Side-chain changes in an antibody Fv against a Chloroflexota Fe-S cluster protector protein

The binder covers a surface made of two loops and the helices that follow them. One loop is rich in proline and small residues, and the helix after the other presents arginines and a tyrosine. This surface belongs to the Fe-S cluster protector protein of a Chloroflexota bacterium. All structures and binding outcomes described here are computed, and none is measured.

Target sequence: MTETHDVACSRCGRTAAGIAEPPVAGDVGQLVYDHVCRECWSEWFEQSVNVINHHGLNPALREHRLQLYEIMKEFLNIPGRTPSQ

Starting Fv: VH: EVQLVESGGGLVQPGGSLRLSCVASGLSLSTYIASWVRQAPGKGLEWVSAIFVSGRRIYYSDSVKGRFTISRDSSMNTLYLQMDSLRVEDTAVYFCARDDDEQIEEFPFLLPTFFYWGQGTLVTVSS VL: QSVVTQPPSVSAAPGQKVTISCSGGSFSDGAVDVSWYQQLPGTAPKLLIYDNKKRASGIPDRFSGSKSGTSATLDITGLQTGDEADYYCGTSDISRNRHVFGGGTKLTVL

Predicted complex (target, then binder):
């Protein structure tokens, strides 16, 4: 099983248990893993269904996933830059 | 500098086994989808297997399902392909490849794109 | 049964343009993106185009891709002798959880 770790959560500000493993490949997933607690991640996960439906996103399309991640970062108050190019 | 280096190929009889390794430098094999792709002599490319970041999502082509096992060792930055019950039609150059797409682990679709390739290792299955 | 079809060969003179097509049942979803790969003789493949039309890093703009309906194309303009290679399209078959390459197209520069 994956190890637990504590984060200073970017959204709620508490020091709490982080998620067990990155939910997305690459830098985006690492940002969530390093900065977001399990509870705030769960809130985003539930809200993401509404975001996908509201914006007409198709997660099978890369451009739509990139848009979803920007909304996610805003929702979770994740600091930092977009992935480098 | 980015490199993927495959090893472990060779000559084996039908019914035999081989284990292929792919060691990466300059990139991680554990943070993006990693795949094996093969090419029989004089033929086209054939996708073989993919493993997602968590290691829980693993996919195989129908031609190898039940005979091949993909795995990964994050600490050694190495991708493996255990090939059992080898057949003559498994003769090919085997390439290690890695995606660069930030795909969602819980999303049910396999959507690899092969951004990085190794040089390949030859497997010959012959009696 | 999902089959992705490419012409087996194309040819043109240096400086000219070629178009390589990629079509098949794997595109029936319409939502699945296509990638293109170049393989020089005796070497590993190299990514040219992903997401139907985006060039990979370091790929010159004389390589371009597009997708329409159940068909995708790779255009190569200003042909050079170094473009002589095999070209593969690739796409995912979402319903069967597998990736599929086209059969490949051999480009000869005459």
């Amino acid at each position: 099983m994956t190890e637990t770790h504590d984060v200073a959560c970017s959204r709620c500000g508490r020091t709490a248990a982080g998620i067990a493993e990155p939910p997305v490949a690459g830098d985006v997933g690492q940002l969530v893993y390093d900065h977001v607690c399990r509870e705030c991640w769960s809130e985003w996960f539930e809200q993401s269904v509404n975001v996908i439906n509201h914006h007409g996103l198709n997660p099978a399309l890369r451009e739509h996933r990139l848009q979803l991640y920007e909304i996610m970062k805003e929702f979770l108050n994740i600091p930092g830059r977009t992935p480098s190019q | 500098e980015v490199q993927l280096v495959e090893s472990g190929g060779g000559l084996v009889q039908p019914g035999g086994s081989l284990r292929l390794s792919c060691v990466a430098s300059g990139l991680s094999l554990s943070t993006y989808i990693a795949s094996w792709v093969r090419q029989a002599p004089g033929k086209g490319l054939e996708w073989v297997s993919a493993i997602f970041v968590s290691g829980r999502r693993i996919y195989y082509s129908d031609s190898v399902k039940g005979r091949f096992t993909i795995s990964r060792d994050s600490s050694m930055n190495t991708l493996y392909l255990q090939m059992d019950s080898l057949r003559v039609e498994d003769t090919a150059v085997y390439f290690c490849a890695r995606d660069d797409d930030e795909q969602i682990e819980e999303f049910p679709f396999l959507l690899p794109t092969f951004f990085y390739w190794g040089q390949g290792t030859l497997v010959t299955v012959s009696s | 049964q999902s089959v992705v079809t490419q012409p087996p060969s194309v040819s043109a003179a240096p400086g000219q343009k070629v178009t390589i097509s990629c079509s098949g049942g794997s595109f029936s979803d319409g939502a699945v993106d296509v990638s293109w790969y170049q393989q020089l003789p005796g070497t590993a493949p190299k990514l040219l185009i992903y997401d139907n039309k985006k060039r990979a890093s370091g790929i010159p703009d004389r390589f371009s891709g597009s997708k329409s309906g159940t068909s995708a194309t790779l255009d190569i303009t200003g042909l050079q002798t170094g473009d002589e290679a095999d070209y593969y399209c690739g796409t995912s078959d979402i319903s069967r959880n597998r990736h599929v390459f086209g059969g490949g197209t051999k480009l000869t520069v005459l």

Numbering runs sequentially along each chain and follows no antibody scheme. Binder residues are labelled VH or VL. Each trial modifies the incumbent, the best design so far, and is compared with it.

Trial 1. With VH Glu105→Lys and VH Phe107→Leu in place, the binder is predicted to underperform the incumbent by a wide margin. In the incumbent's CDR-H3, Glu105 lies against target Pro23 and shares a backbone hydrogen bond with it, while Phe107 rests on target Pro59. The variant cannot be placed reliably on the target, and the charge reversal cannot be separated from the loss of the ring.

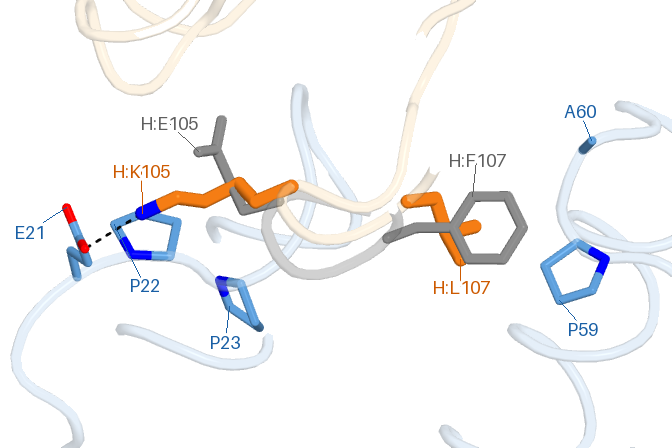
VH Glu105→Lys and Phe107→Leu near target Glu21, Pro23 and Pro59, with old side chains in gray, new ones in orange and target residues in blue. Here and below, any dashes link polar atoms that lie close in one sampled model; the description keeps to bonds found in a majority of the models.

Trial 2. If VH Gln103→Arg and VH Ile104→Leu are made, the binder is expected to bind the target better. Arg103 keeps the backbone hydrogen bond to target Ala25, although it brings a positive charge near target Arg65. Leu104, like isoleucine, sits against target Arg65 and Tyr69. Elsewhere, VH Phe107, VH Phe109 and VL Lys54 lose their packing on target Pro59, Ala60 and Glu63, respectively. Leucine may fit its site better, but the contacts do not explain the gain. Both changes are carried forward.

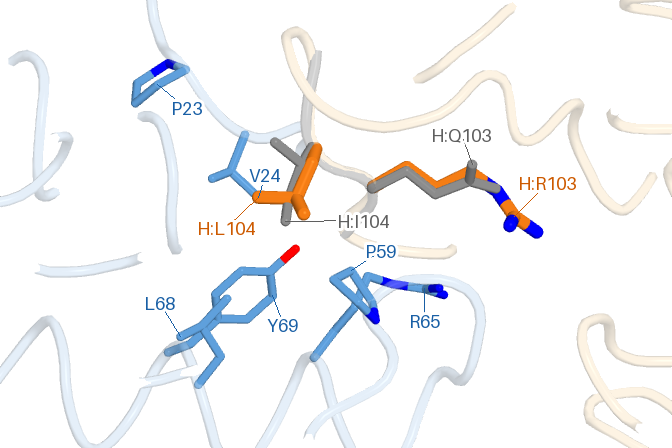
VH Gln103→Arg and Ile104→Leu with target Val24, Arg65 and Tyr69.

Trial 3. Incorporating VH Tyr32→Ala is predicted to reduce affinity sharply. This CDR-H1 tyrosine covers target Gly26, and with alanine the model finds no dependable binding mode. Glycine leaves the target backbone exposed to a flat ring, which a methyl group probably cannot replace.

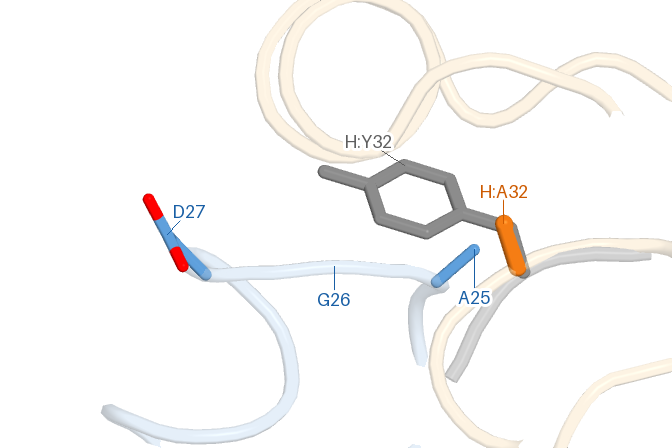
VH Tyr32→Ala, laid onto the earlier design's pose, with target Ala25, Gly26 and Asp27.

Trial 4. The combination of VH Tyr32→Arg, VL Tyr50→Leu and VL Asp51→Leu severely compromises computed affinity for the target. It removes the ring over target Gly26, a framework tyrosine that grazes target Arg62, and a CDR-L2 aspartate that lies against Arg62 near the like charge of target Glu63. No trustworthy complex emerges. Losing Tyr32 could be enough, given trial 3, so the VL changes cannot be judged.

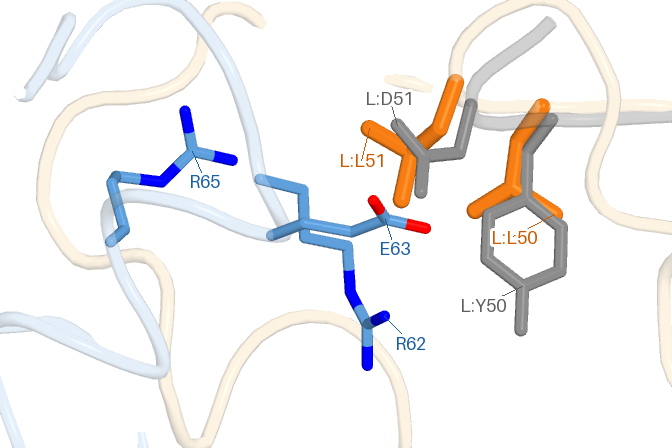
VL Tyr50→Leu and Asp51→Leu, laid onto the earlier design's pose, with target Arg62, Glu63 and Arg65.

Trial 5. With VH Ser54→Pro in place, the binder appears in the model to fall far behind the incumbent. The CDR-H2 serine only brushes target Glu21, yet the proline variant has no well-defined position on the target. Proline restricts the backbone and may distort the loop that carries VH Arg56, the salt-bridge partner of Glu21.

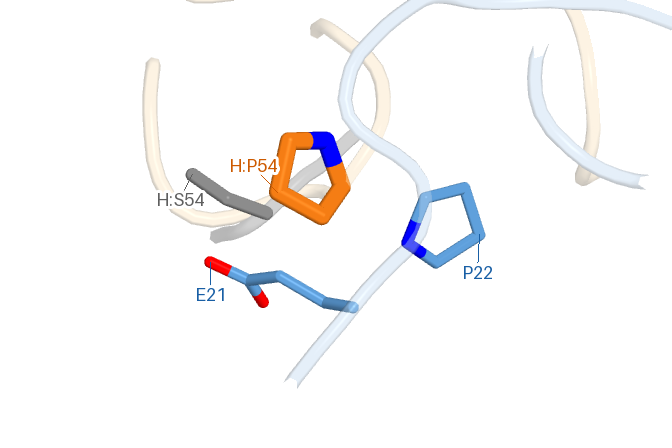
VH Ser54→Pro beside target Glu21 and Pro22.

Trial 6. If VH Ser54→Gly is made, the binder is expected to bind less well. Glycine keeps the same faint contact with target Glu21, so contacts do not account for the loss. With both a more rigid and a more flexible residue faring worse, serine plausibly helps maintain the loop's shape.

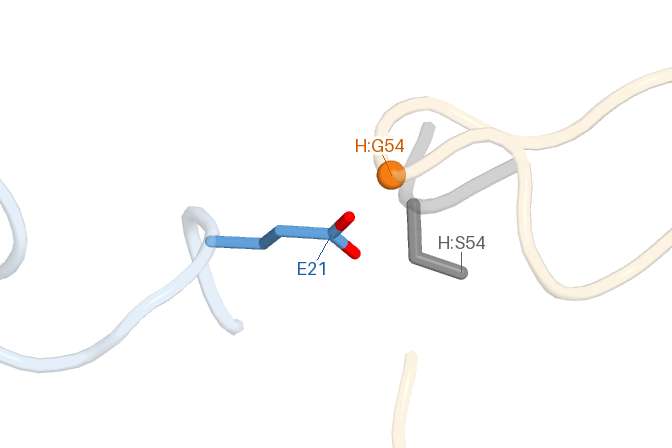
VH Ser54→Gly beside target Glu21.

Trial 7. Incorporating VH Arg56→Gly, VH Arg103→Gly and VH Glu106→Met is predicted to lower affinity greatly. In the incumbent, Arg56 pairs with target Glu21, the Arg103 backbone bonds to target Ala25, and Glu106 skims target Pro23. The variant's placement is uncertain. The missing salt bridge and the flexibility of two new glycines are both possible causes.

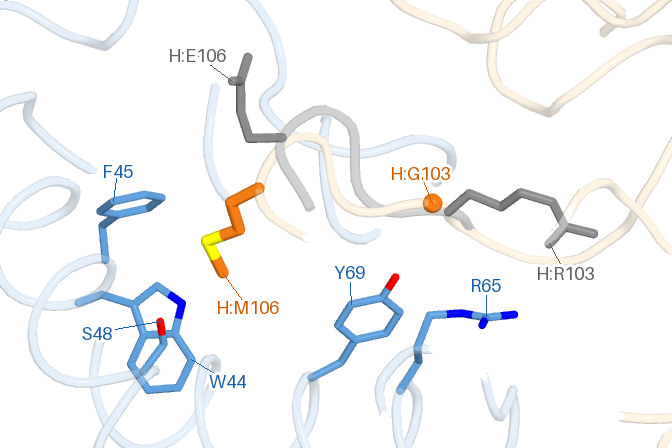
VH Arg103→Gly and Glu106→Met with target Trp44, Phe45, Arg65 and Tyr69.

Trial 8. The VL Ser95→Leu change weakens modelled affinity for the target. Neither residue at this CDR-L3 position makes a persistent target contact. The larger hydrophobic side chain gains no partner there, and the interface offers no explanation for the decline.

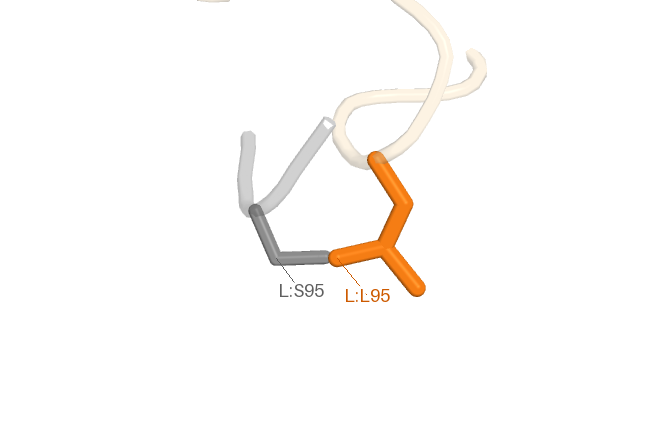
VL Ser95→Leu, with no target residue close enough to be drawn.

Trial 9. With VH Asp101→Ser in place, the binder is predicted to do far worse than the incumbent. This CDR-H3 aspartate forms salt bridges with target Arg62 and Arg65, and without it the model no longer settles on a complex. Serine is small and polar but neutral, which suggests that the arginine pair needs a negative charge opposite it.

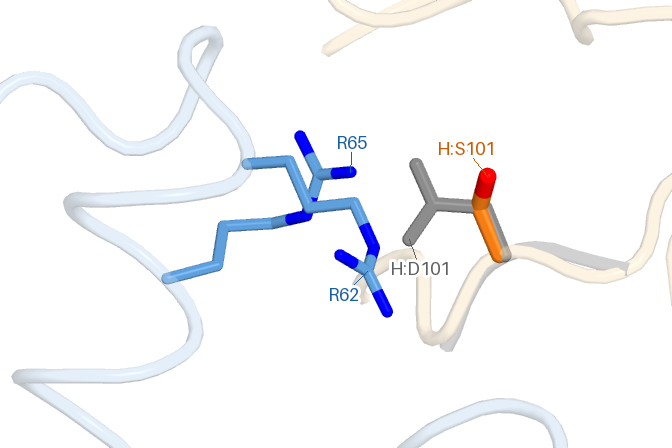
VH Asp101→Ser facing target Arg62 and Arg65.

Trial 10. If VH Leu104→Val and VH Phe107→Tyr are made, binding is expected to weaken. The shorter valine keeps target Tyr69 but no longer packs against target Arg65. Phe107 only grazes target Phe45, Ser48 and Ile52, whereas Tyr107 presses against target Phe45, Pro59 and Leu68. VH Phe109 also regains target Ala60. The added packing does not yield a better design, perhaps because of valine's shorter reach or the cost of burying a hydroxyl.

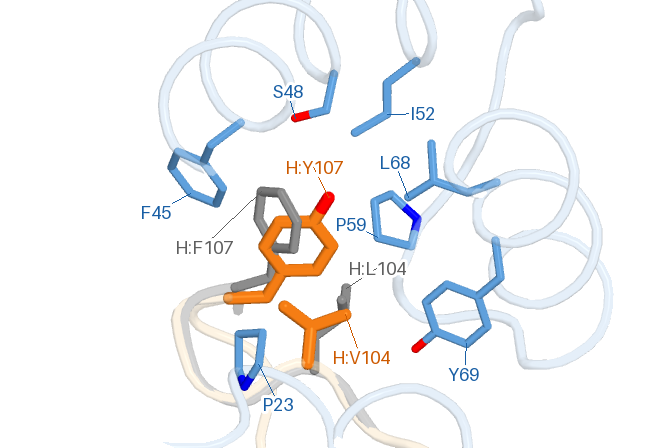
VH Leu104→Val and Phe107→Tyr with target Phe45, Pro59, Leu68 and Tyr69.

Trial 11. Incorporating VH Thr31→Ser reduces predicted affinity. Both residues make the same backbone hydrogen bond with target Gly26, so the contacts leave the result unexplained. The branched threonine may hold CDR-H1 more firmly in shape.

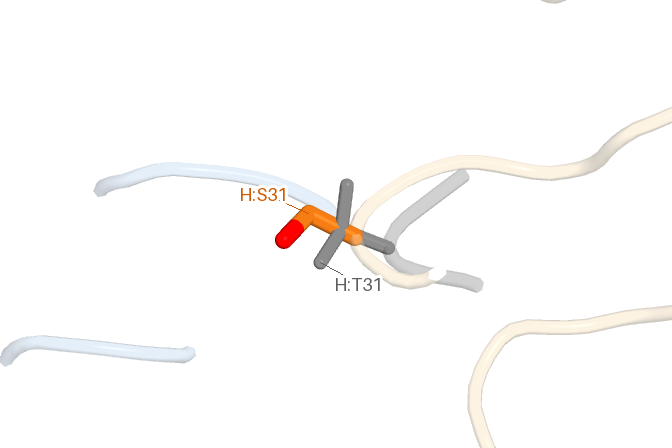
VH Thr31→Ser, with no target residue close enough to be drawn.

Trial 12. The VH Phe109→Ile change boosts computed affinity for the target. Phe109 has no lasting target contact in the incumbent, and isoleucine adds none. The benefit is presumably indirect, possibly through the conformation of the long CDR-H3. Ile109 is carried forward.

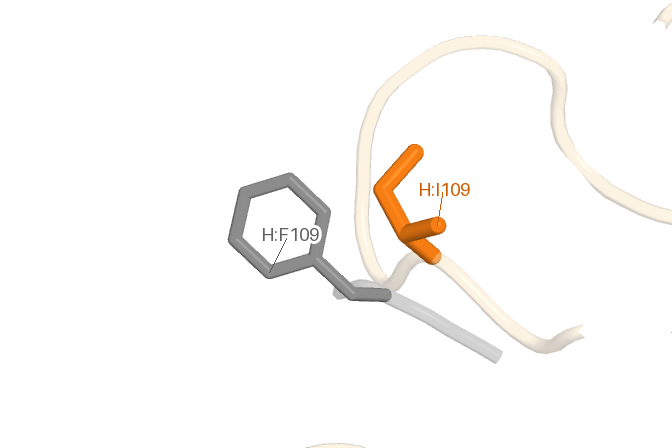
VH Phe109→Ile, with no target residue close enough to be drawn.

Trial 13. With VH Val53→Ile and VL Ala31→Ser in place, the binder is predicted to roughly match the incumbent. Ile53 in CDR-H2 keeps valine's contacts with target Pro22 and Ala25 and extends to target Val24. In CDR-L1, a glancing contact with target Leu61 gives way to a hydrogen bond from the Ser31 backbone to target Asn58. VH Phe107 gains target Pro59 and Ala60, and VH Leu111 gains Ala60. However, VH Ser54, Leu104 and Pro108 lose packing on target Glu21, Arg65 and Pro59, respectively. Gains and losses seem to cancel, and the incumbent stays.

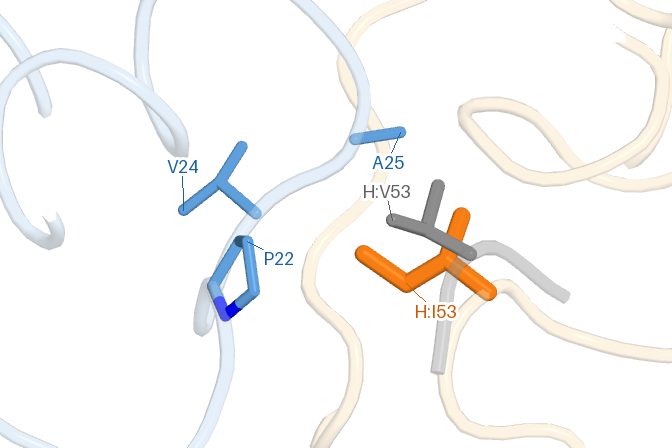
VH Val53→Ile with target Pro22, Val24 and Ala25.

Trial 14. If VH Ile33→Pro and VH Val53→Ile are made, the binder is expected to bind worse. Pro33 comes lightly against target Ala25, where isoleucine had no regular contact, and VH Tyr32 now packs there too. Ile53 covers target Pro22 and Ala25 as valine did. VH Ser54 loses its packing on target Glu21, and VH Pro108 on target Pro59 and Ala60. Since Ile53 is tolerated in trial 13, a proline constraint in CDR-H1 is the likelier cause, though it is not isolated.

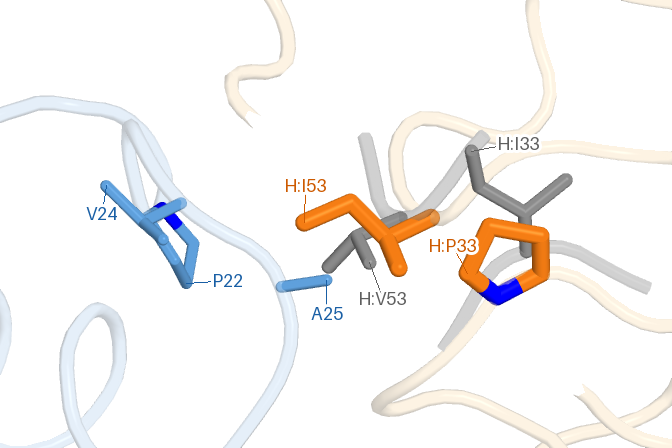
VH Ile33→Pro and Val53→Ile with target Pro22, Val24 and Ala25.

Trial 15. Incorporating VH Val53→Ile, VH Pro112→Val and VL Ala31→Ser is predicted to boost affinity. Ile53 lies on target Pro22 and Ala25, and the Ser31 backbone again bonds to target Asn58. VH Phe107 and Leu111 take over from VH Pro108 on the target's Pro59–Ala60 patch, while VH Ser54 loses its packing on target Glu21. Only Pro112→Val distinguishes this design from trial 13, so it makes the difference in this background, although neither residue at that position steadily contacts the target. Removing the proline may let CDR-H3 settle better, consistent with VH Leu104 keeping target Arg65 this time. All three changes are carried forward.

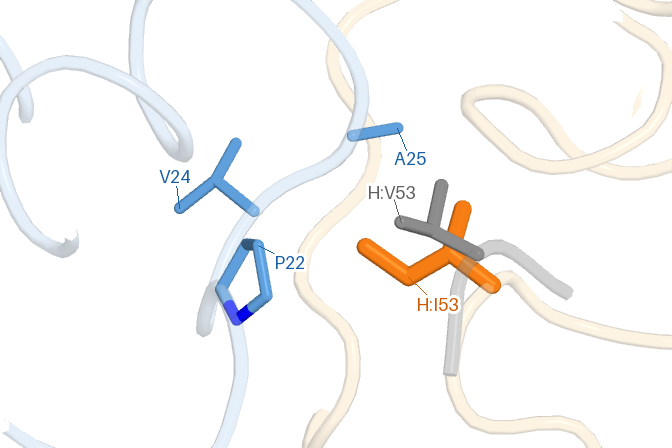
VH Val53→Ile with target Pro22, Val24 and Ala25.

Trial 16. The pair VH Leu104→Tyr and VL Ser31→Asn heavily compromises modelled affinity for the target. Tyr104 gives up leucine's packing on target Arg65 and Tyr69, lying instead against target Val24 while its backbone hydrogen-bonds to Tyr69. Asn31 loses the bond to target Asn58 and keeps only light contact with that residue, Ala60 and Leu61. VH Glu106 newly meets target Phe45. The ring may be too bulky for leucine's site, but either change could be responsible.

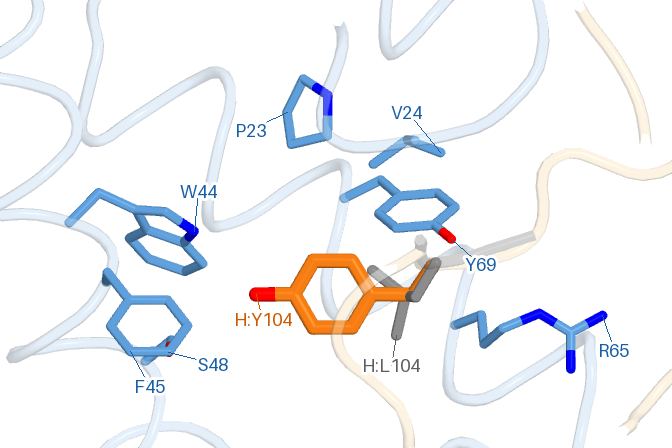
VH Leu104→Tyr with target Val24, Phe45, Arg65 and Tyr69.

Trial 17. With VH Glu105→Leu in place, the binder is predicted to underperform the incumbent. Leucine retains the packing and backbone bond with target Pro23 and adds contact with target Glu21. Meanwhile, VH Glu106 comes near the like charge of Glu21, and VH Ile53 loses target Pro22. These shifts may outweigh the added contact. Trial 1 also points toward glutamate here, though less cleanly.

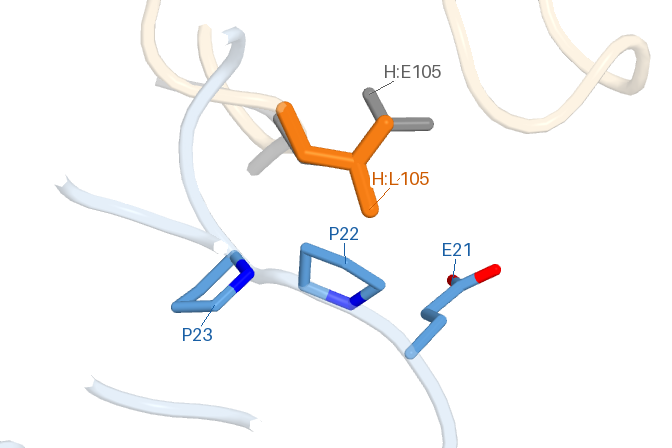
VH Glu105→Leu with target Glu21, Pro22 and Pro23.

The best design overall is that of trial 15. It carries VH Val53→Ile, Gln103→Arg, Ile104→Leu, Phe109→Ile and Pro112→Val, together with VL Ala31→Ser. Its interface is modelled with confidence, and it is predicted to bind far better than the starting Fv.

Final Fv: VH: EVQLVESGGGLVQPGGSLRLSCVASGLSLSTYIASWVRQAPGKGLEWVSAIFISGRRIYYSDSVKGRFTISRDSSMNTLYLQMDSLRVEDTAVYFCARDDDERLEEFPILLVTFFYWGQGTLVTVSS VL: QSVVTQPPSVSAAPGQKVTISCSGGSFSDGSVDVSWYQQLPGTAPKLLIYDNKKRASGIPDRFSGSKSGTSATLDITGLQTGDEADYYCGTSDISRNRHVFGGGTKLTVL

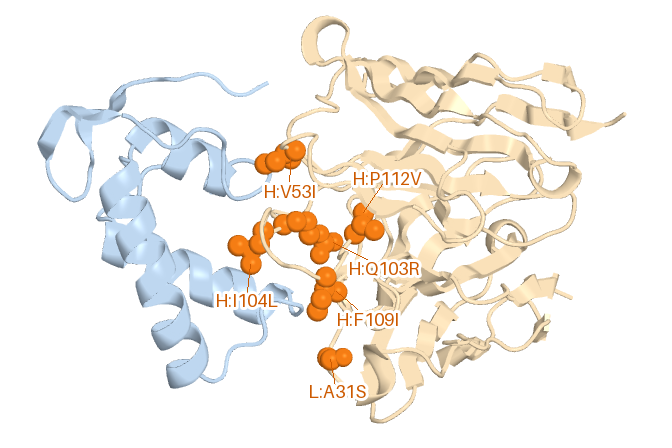
The whole final complex, with the target in pale blue, the binder in pale orange and side chains that differ from the start as orange spheres.

For this target, the predictions favor an acid at VH 101 facing target Arg62 and Arg65, and an aromatic ring at VH 32 over target Ala25 and Gly26. The target loop from Pro23 to Val28 is held by hydrogen bonds to its backbone from VH Thr31, Glu102, Arg103 and Glu105. Threonine is preferred at VH 31 and glutamate at VH 105, even where a substitute keeps the bond.

The best model also places a medium aliphatic side chain, VH Leu104, against target Arg65 and Tyr69, and hydrophobic VH Ile53, Phe107 and Leu111 on the target's proline and alanine patches. VH Arg56 pairs with target Glu21, VL Ser31 bonds to target Asn58, and VL Asp33, Tyr50 and Asp51 flank target Arg62. The individual contributions of these residues are not isolated. Away from direct contact, the predictions favor isoleucine at VH 109 and valine at VH 112, probably for loop shape.

The predictions argue against neutralizing VH Asp101, removing the VH Tyr32 ring, putting proline or glycine at VH 54, and placing leucine at VL 95. Valine or tyrosine at VH 104 and proline at VH 33 are also disfavored, though each is tested only in combination. Added contacts alone are a poor guide to predicted affinity on this surface.